The target is a type II toxin-antitoxin system RelE/ParE family toxin from Eggerthellaceae: MTGEEARPYQVLLTEGAKQTYKRIPSGKALNRIDRMLDVLDTVPDIGSVYRPLYEAATPPFELKVVYADRYGIYYRVLEEIGQVHVYYIEDQRRDPLNRFSC

The starting antibody Fv, with its heavy chain (HC) and light chain (LC) each numbered sequentially: VH: QVQLVQSGAEVKKPGASVKVSCKASGYTFTTHLINWMRQAPGQGLEWMGWIFPKTGFTTYADKFQGRVTFTLDTSISTAYMELSRLRSDDTAVYYCARGSRGRTYLAYWGQGTLVTVSS VL: DVVMTQSPLSLPVTLGQPASISCRSSQSLLDFNGKNYLHWYLQKPGQSPQLLIYLASNRASGVPDRFSGSGSGTDFTLKISRVEAEDVGVYYCMQTDNMLYTFGQGTKLEIK

Here is the predicted structure of the unmutated complex.
């Protein structure tokens, strides 16, 4: 045994993230996003701490990000309860200053 | 017990392709990342990418994008790495390794496959 | 890409003496849960790499307690309190802070 193994995670989308998901017109993009969300339920550690280039583009709290093509999936890992909370799914062509407007 | 067994050594000419297999046993194949690395003679380890067997999602290092393809046969718990348009500097030992569940560190490694590319 | 820089690249050590290997990353590997995505591997002569330390400071199963990892953010250290003959090999740090993993160049430990 190599040490500690993490438990499986439950991936939950916020209402805002769900609404963004529903508006994505490309079936190929949705498939890539779905496949990445399934990675997150197993290996959420693959994401990196999101470090915005501009102060004004800073999310309201610290998030991790992974990419499914040009879509960023912004999430937090709640280790104590075994959950991944997806806060935003954002098209990377969108102006960074408008990404996290809630 | 977790085990990753790779296919045997290969000798290839420049311009050819090679496909290395990695057969996994002792765990649920679909629940852990499979990573591929290589090591040229006398050189350090180089990461090539990973595949998530449950969904087939792949990530490749930029250096190999366009030349490397990871595939699976989940019915036999096997991952494959194919490298095309081989050059002499692709001569290396190629490794597969399994990540830990929920973590990214590489706890189990295959024995390595020597691929020699020579004219 | 995240660049991982090890020093020294060659480390001759007298048996029974301590050894220390440094690994520096071009960006922080620390997340907001306090995890550092930095791992150490040993490749003994003629063998596949084996995991020594995960998440900066945790010893993998079966690794002797003379091995310890420390550091956070961008600077990490692997220490061996008393080098034994079986510790000969090449030591690698590896980051998995993002989707594109990278290794350090390796540190070759030899008995002098």
């Amino acid at each position: 045994m190599t040490g500690e193994e993490a438990r499986p995670y439950q991936v939950l989308l916020t209402e805002g993230a769900k609404q963004t998901y529903k508006r994505i017109p490309s079936g190929k993009a949705l498939n890539r996003i779905d496949r990445m969300l399934d990675v997150l339920d197993t290996v959420p550690d693959i994401g990196s701490v999101y470090r915005p280039l501009y102060e004004a583009a800073t999310p309201p709290f610290e998030l991790k990000v992974v990419y499914a093509d040009r879509y960023g999936i912004y999430y937090r890992v709640l280790e104590e309860i075994g959950q991944v909370h997806v806060y935003y799914i954002e098209d990377q062509r969108r102006d960074p200053l408008n990404r996290f407007s809630c | 017990q977790v085990q990753l067994v790779q296919s045997g050594a290969e000798v290839k000419k420049p311009g050819a392709s090679v496909k290395v297999s990695c057969k996994a046993s002792g765990y649920t194949f679909t629940t852990h990342l499979i990573n591929w690395m290589r090591q040229a003679p006398g050189q350090g380890l180089e990461w090539m990418g990973w595949i998530f067997p449950k969904t087939g999602f792949t990530t490749y290092a930029d250096k190999f994008q366009g030349r490397v393809t990871f595939t699976l046969d989940t019915s036999i718990s096997t991952a494959y790495m194919e490298l095309s348009r081989l050059r002499s500097d692709d001569t290396a030992v190629y490794y597969c390794a399994r990540g830990s569940r929920g973590r990214t560190y590489l706890a189990y490694w295959g024995q390595g496959t020597l691929v020699t590319v020579s004219s | 890409d995240v660049v991982m820089t090890q020093s020294p690249l060659s480390l001759p050590v007298t048996l029974g003496q301590p050894a220390s290997i440094s690994c520096r990353s071009s960006q922080s590997l620390l997340d907001f849960n306090g995890k550092n995505y930095l791992h150490w591997y040993l490749q003994k002569p003629g063998q596949s790499p084996q995991l020594l330390i995960y998440l900066a400071s945790n010893r993998a199963s079966g690794v002797p307690d003379r091995f310890s990892g420390s550091g956070s953010g961008t600077d990490f250290t692997l220490k061996i309190s008393r080098v034994e003959a079986e510790d000969v090999g090449v030591y690698y740090c590896m980051q998995t802070d993002n989707m594109l993993y990278t290794f350090g160049q390796g540190t070759k430990l030899e008995i002098k």

All structures and effects described here are computed predictions, plausible but untested by experiment.

Q: True or false: HC F57E + LC N98Y would outperform the starting design in binding the target.

A: False, it is predicted to underperform badly. HC F57 rests against target R32, R35 and M36, while LC N98 only grazes target I46 and S48. The variant cannot be placed reliably on the target. Trading a well-packed ring for a charge may be costly, but either swap could be responsible.

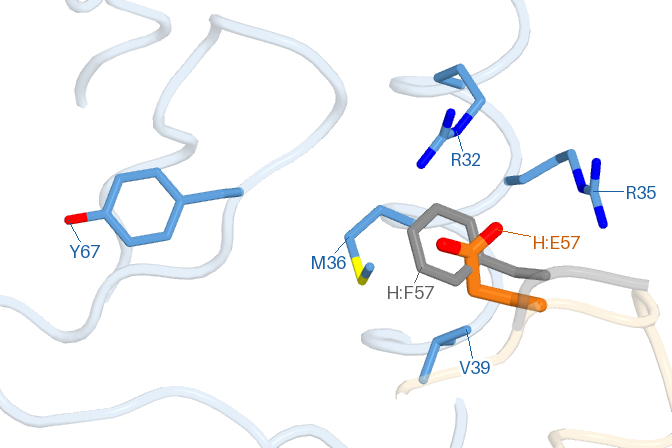
HC F57E beside target R32, R35 and M36, with the old side chain gray, the new one orange and the target's residues blue. Only one of the repeated predictions is pictured each time, with dashes for its possible hydrogen bonds; a bond that most other predictions lack is treated as absent in the text.

Q: With HC Y108I, is binding tightened or loosened?

A: Seemingly neither, in the model. Neither side chain keeps a steady contact with the target, and the starting design stays.

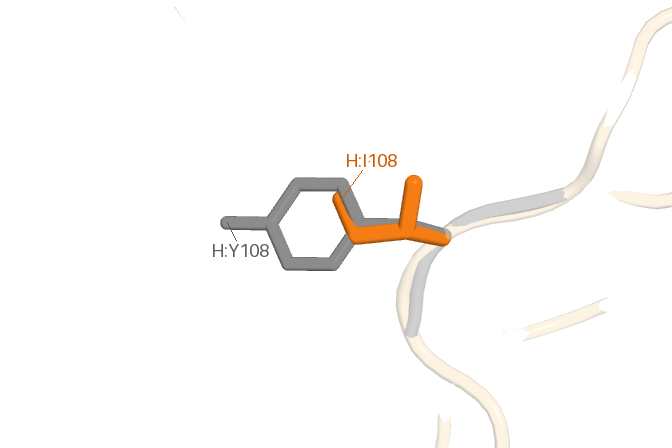
HC Y108I, with the old binder laid onto the new pose and no target residue near enough to draw.

Q: How would you evaluate the effect of HC R101G + HC T104Y on affinity?

A: Predicted affinity decreases sharply. HC R101 only brushes the target, whereas HC T104 sits against target D45 and I46. No dependable complex emerges afterward. Glycine might loosen the loop, or tyrosine might crowd the interface.

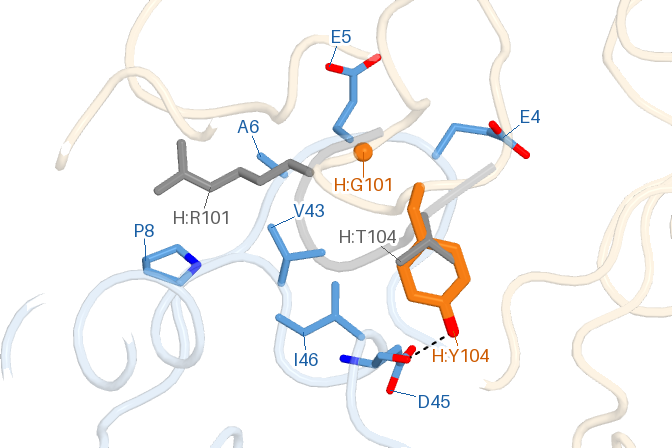
HC R101G + HC T104Y near target E5, A6, P8, D45 and I46.

Q: After HC T31N + HC F57R, how well does this binder bind?

A: Less well than before, the model suggests. HC position 31 makes only glancing contact either way. HC R57 lies against target M36 and V39 and hydrogen-bonds to the backbone of Y67, but it brings a positive charge close to target R32. That repulsion may outweigh the new contacts.

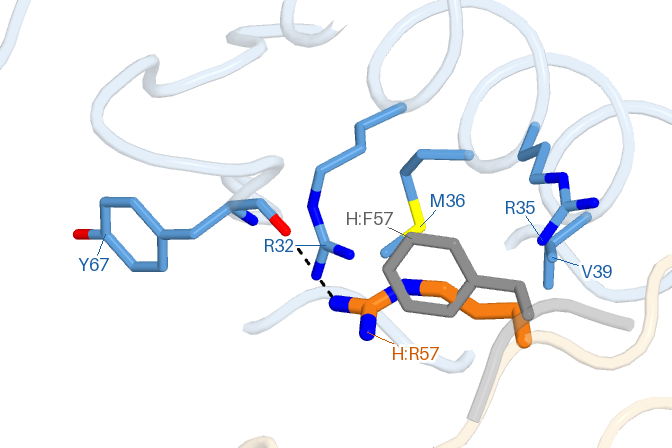
HC F57R among target R32, M36, V39 and Y67.

Q: True or false: HC K54L + HC T58I would outperform the best design so far.

A: False, it is expected to fall far short, with no trustworthy bound arrangement. Leucine cannot keep the salt bridge from HC K54 to target D41. That loss is a possible cause, although the swap at HC T58, which skims target R32, may also matter.

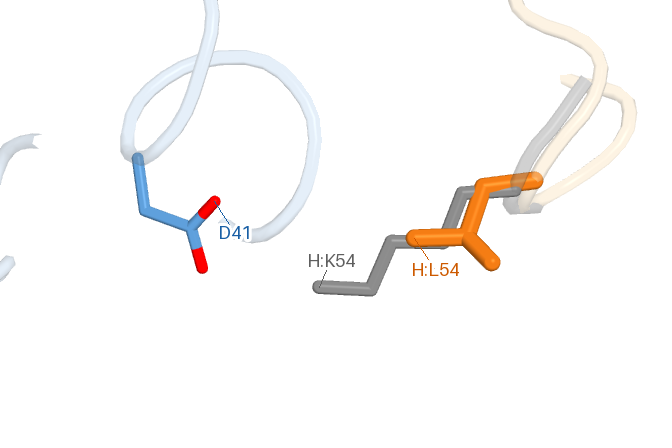
HC K54L beside target D41.

Q: With HC R103F + HC T104R, is binding tightened or loosened?

A: Greatly loosened, by the look of the prediction. HC R103 hydrogen-bonds to target Y9 and forms salt bridges with D45 and E79, none of which phenylalanine can do. Arginine may also be too long to replace HC T104 against target D45 and I46. The variant finds no convincing fit.

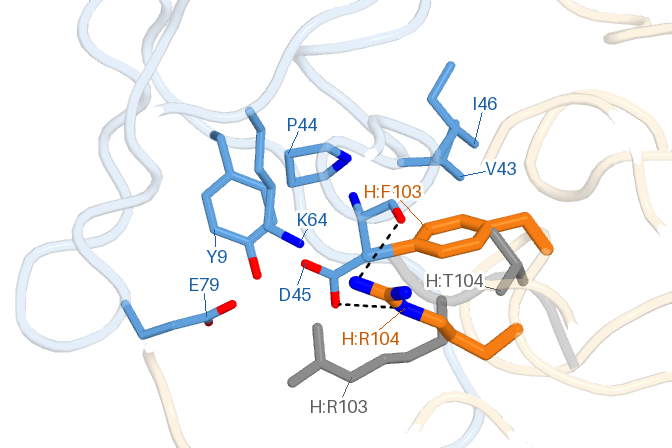
HC R103F + HC T104R near target Y9, D45, I46 and E79.

Q: What is the effect of HC G102N on affinity?

A: Computed affinity increases. Glycine offers only a backbone hydrogen bond with target T42. The asparagine side chain bonds to the backbones of target R7 and T42 and leans on Y9, so its amide appears to suit the exposed main chain here. HC R101 also gains contact with target E4. This becomes the best design so far.

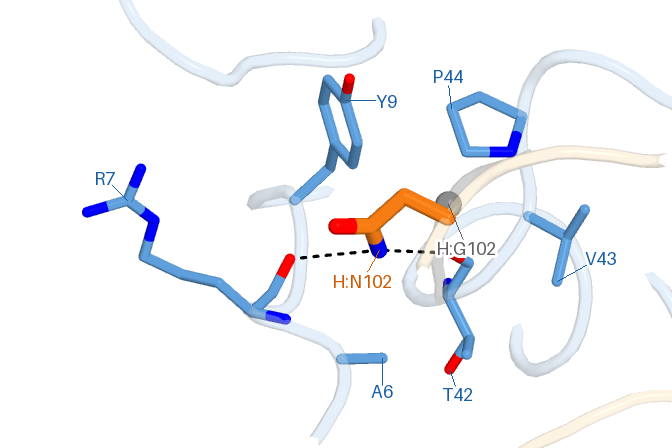
HC G102N among target R7, Y9 and T42.

Q: After HC T104Y alone is added to that design, how well does it bind?

A: Probably far less well, since the model no longer settles on a complex. This time the swap is isolated, suggesting that the space beside target D45 and I46 accepts threonine but not a bulky ring.

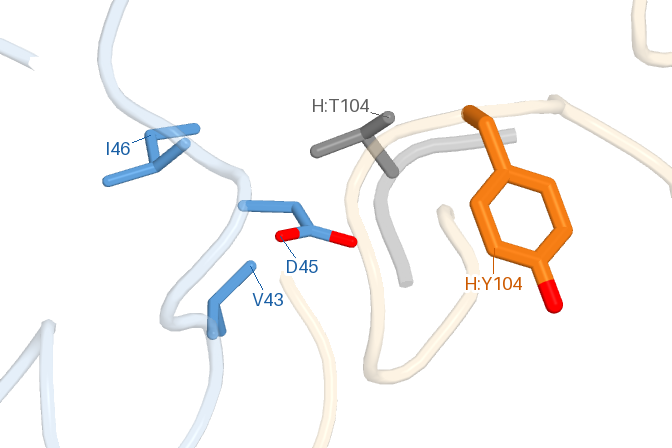
HC T104Y beside target V43, D45 and I46.

Q: True or false: HC H32F + LC N98S would outperform the best design so far.

A: True, according to the prediction. HC H32 hardly reaches target E4, but phenylalanine lies along E4, E5 and A6. Nearby, HC T28 and HC T31 gain hydrogen bonds to that segment's backbone. LC position 98 merely grazes target S48 before and after. The contacts point toward the HC swap without proving its share, and both swaps are carried forward.

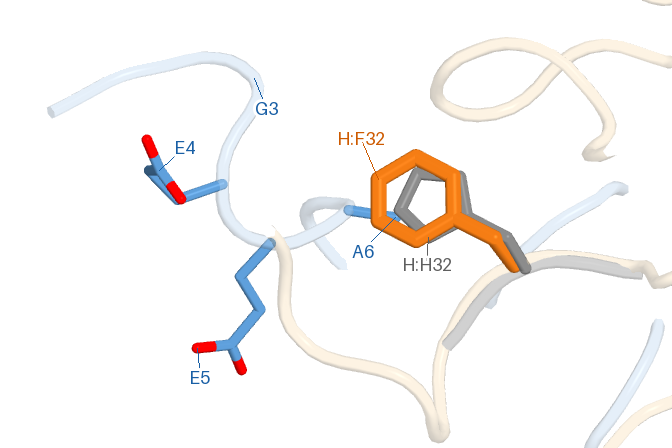
HC H32F alongside target E4, E5 and A6.

Q: With HC T28I, is binding tightened or loosened?

A: Neither, as far as the model can tell. Isoleucine gives up threonine's side-chain hydrogen bond to target E4 but adds packing there, perhaps an even trade. The bond between their backbones and the contact with target E5 survive. HC T28 stays.

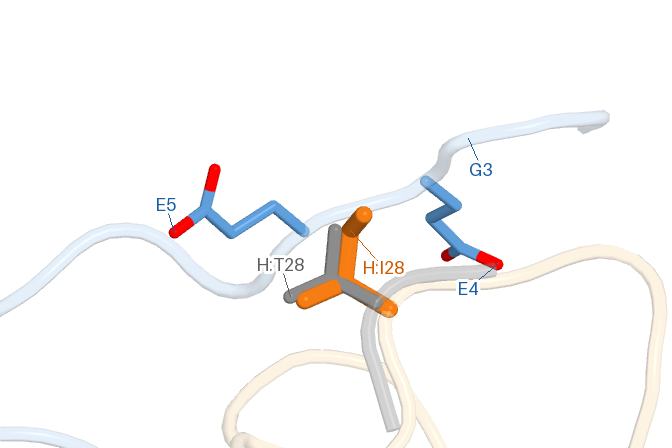
HC T28I near target G3, E4 and E5.

Q: How does HC T55N + LC M99L affect affinity?

A: Modelled affinity increases. HC N55 keeps its backbone bond to target R35 and adds a side-chain bond to that residue's backbone, while leaving D38. LC L99 retains contact with target V66 and Y67 and adds G47, although LC positions 97 and 99 lose their backbone bonds to target S48. The amide, the branched hydrophobic side chain or both may help, and both join the best design so far.

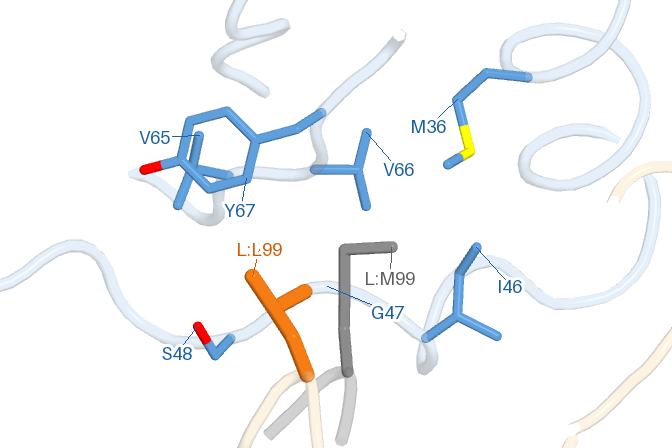
LC M99L among target G47, S48, V66 and Y67.

Q: After HC F57L + HC R101P, how well does this binder bind?

A: About as well as before, by prediction. HC L57 still covers target R32, R35 and M36, though not V39, suggesting that another hydrophobic side chain can serve here. At HC position 101, contact shifts from target A6 to E4. Neither swap is kept.

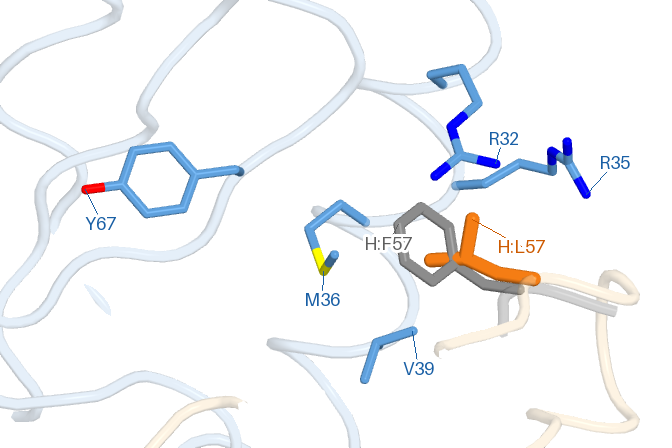
HC F57L beside target R32, R35, M36 and V39.

Q: True or false: HC F52I would outperform the best design so far.

A: False, it is computed to do much worse, and its placement becomes uncertain. HC F52 presses against target V39 and T42. Isoleucine is also hydrophobic, so the ring's reach and flat shape probably matter.

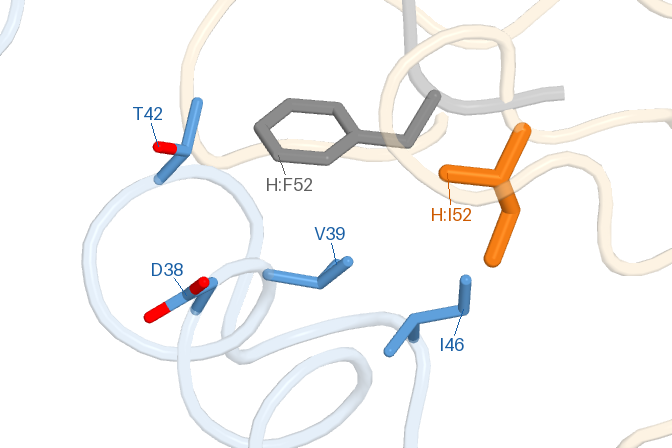
HC F52I near target V39 and T42.

Q: With LC D97V + LC L99D, is binding tightened or loosened?

A: Apparently neither, in the prediction. LC V97 forfeits the salt bridge to target R51. LC D99 exchanges packing against target G47, V66 and Y67 for a backbone hydrogen bond to S48. The contacts do not explain why these losses cost so little. The variant is set aside.

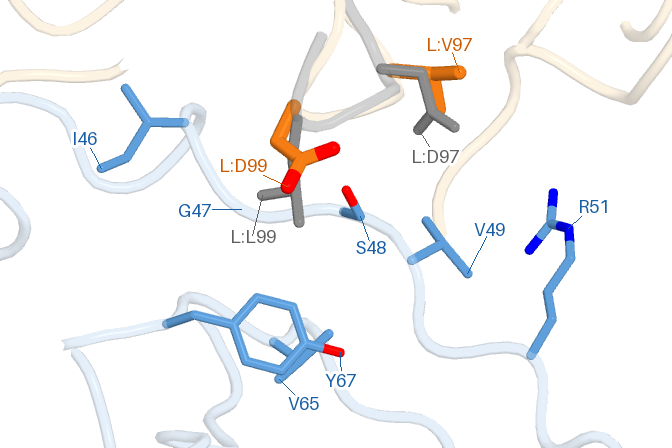
LC D97V + LC L99D near target G47, S48, R51 and Y67.

Q: What does HC T31S + LC F32S do to affinity?

A: There is no discernible effect on predicted affinity. HC S31 loses the hydrogen bond to the backbone of target A6, while LC S32 stays against target E62 and adds hydrogen bonding to it. The changes may cancel, and neither is retained.

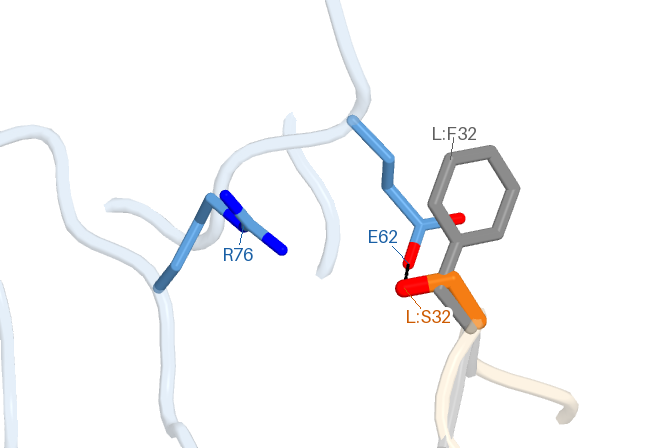
LC F32S beside target E62 and R76.

Q: After HC T28Y + HC N55W, how well does this binder bind?

A: It is expected to bind less well. HC Y28 reaches target M1, and HC W55 hydrogen-bonds to target D38. However, the side-chain bond to target E4 and the hydrogen bonds with R35 disappear, and LC L99 slips off target V66. Since isoleucine is tolerated at HC position 28, tryptophan is the likelier culprit, though it is not tested alone.

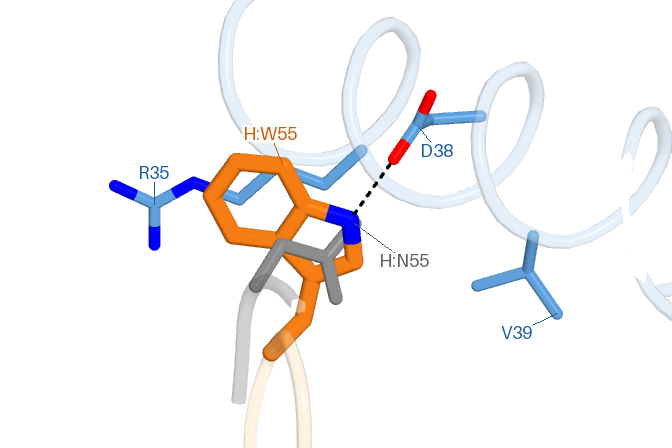
HC N55W near target R35, D38 and V39.

Q: True or false: HC G56E would outperform the best design so far.

A: False, the two are predicted to tie. Like glycine, glutamate only skims target R35, forming no salt bridge despite its opposite charge. Glycine stays.

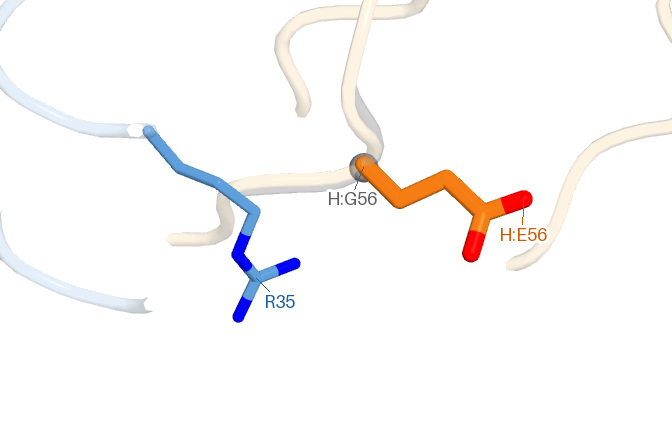
HC G56E beside target R35.

The overall best design carries HC H32F + HC T55N + HC G102N + LC N98S + LC M99L and is predicted to bind far better than the start: VH: QVQLVQSGAEVKKPGASVKVSCKASGYTFTTFLINWMRQAPGQGLEWMGWIFPKNGFTTYADKFQGRVTFTLDTSISTAYMELSRLRSDDTAVYYCARGSRNRTYLAYWGQGTLVTVSS VL: DVVMTQSPLSLPVTLGQPASISCRSSQSLLDFNGKNYLHWYLQKPGQSPQLLIYLASNRASGVPDRFSGSGSGTDFTLKISRVEAEDVGVYYCMQTDSLLYTFGQGTKLEIK

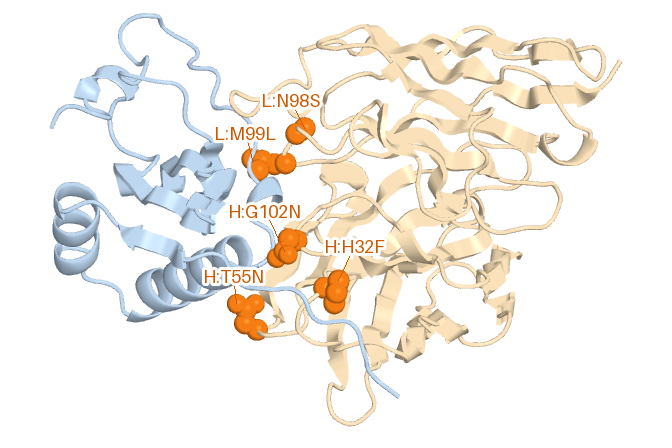
The final complex, with the target pale blue, the binder pale orange and side chains that differ from the start as orange spheres.

What, then, does this target want? The predictions favor an aromatic ring at HC 52 against target V39 and T42, a compact threonine at HC 104 against target D45 and I46, and, less certainly, arginine at HC 103 facing the target's acidic D45 and E79. Hydrophobic phenylalanine or leucine appears to suit HC 57.

Around that core, they favor asparagine at HC 102, bonding to the target's backbone. Paired swaps also support asparagine at HC 55, phenylalanine at HC 32 along the target's N-terminal segment, and leucine at LC 99, though that part of the LC seems forgiving.

The predictions argue against bulk at HC 104 and against losing the HC 52 ring. More tentatively, they disfavor either charge at HC 57, tryptophan at HC 55, and hydrophobic replacements at HC 54 and HC 58 together.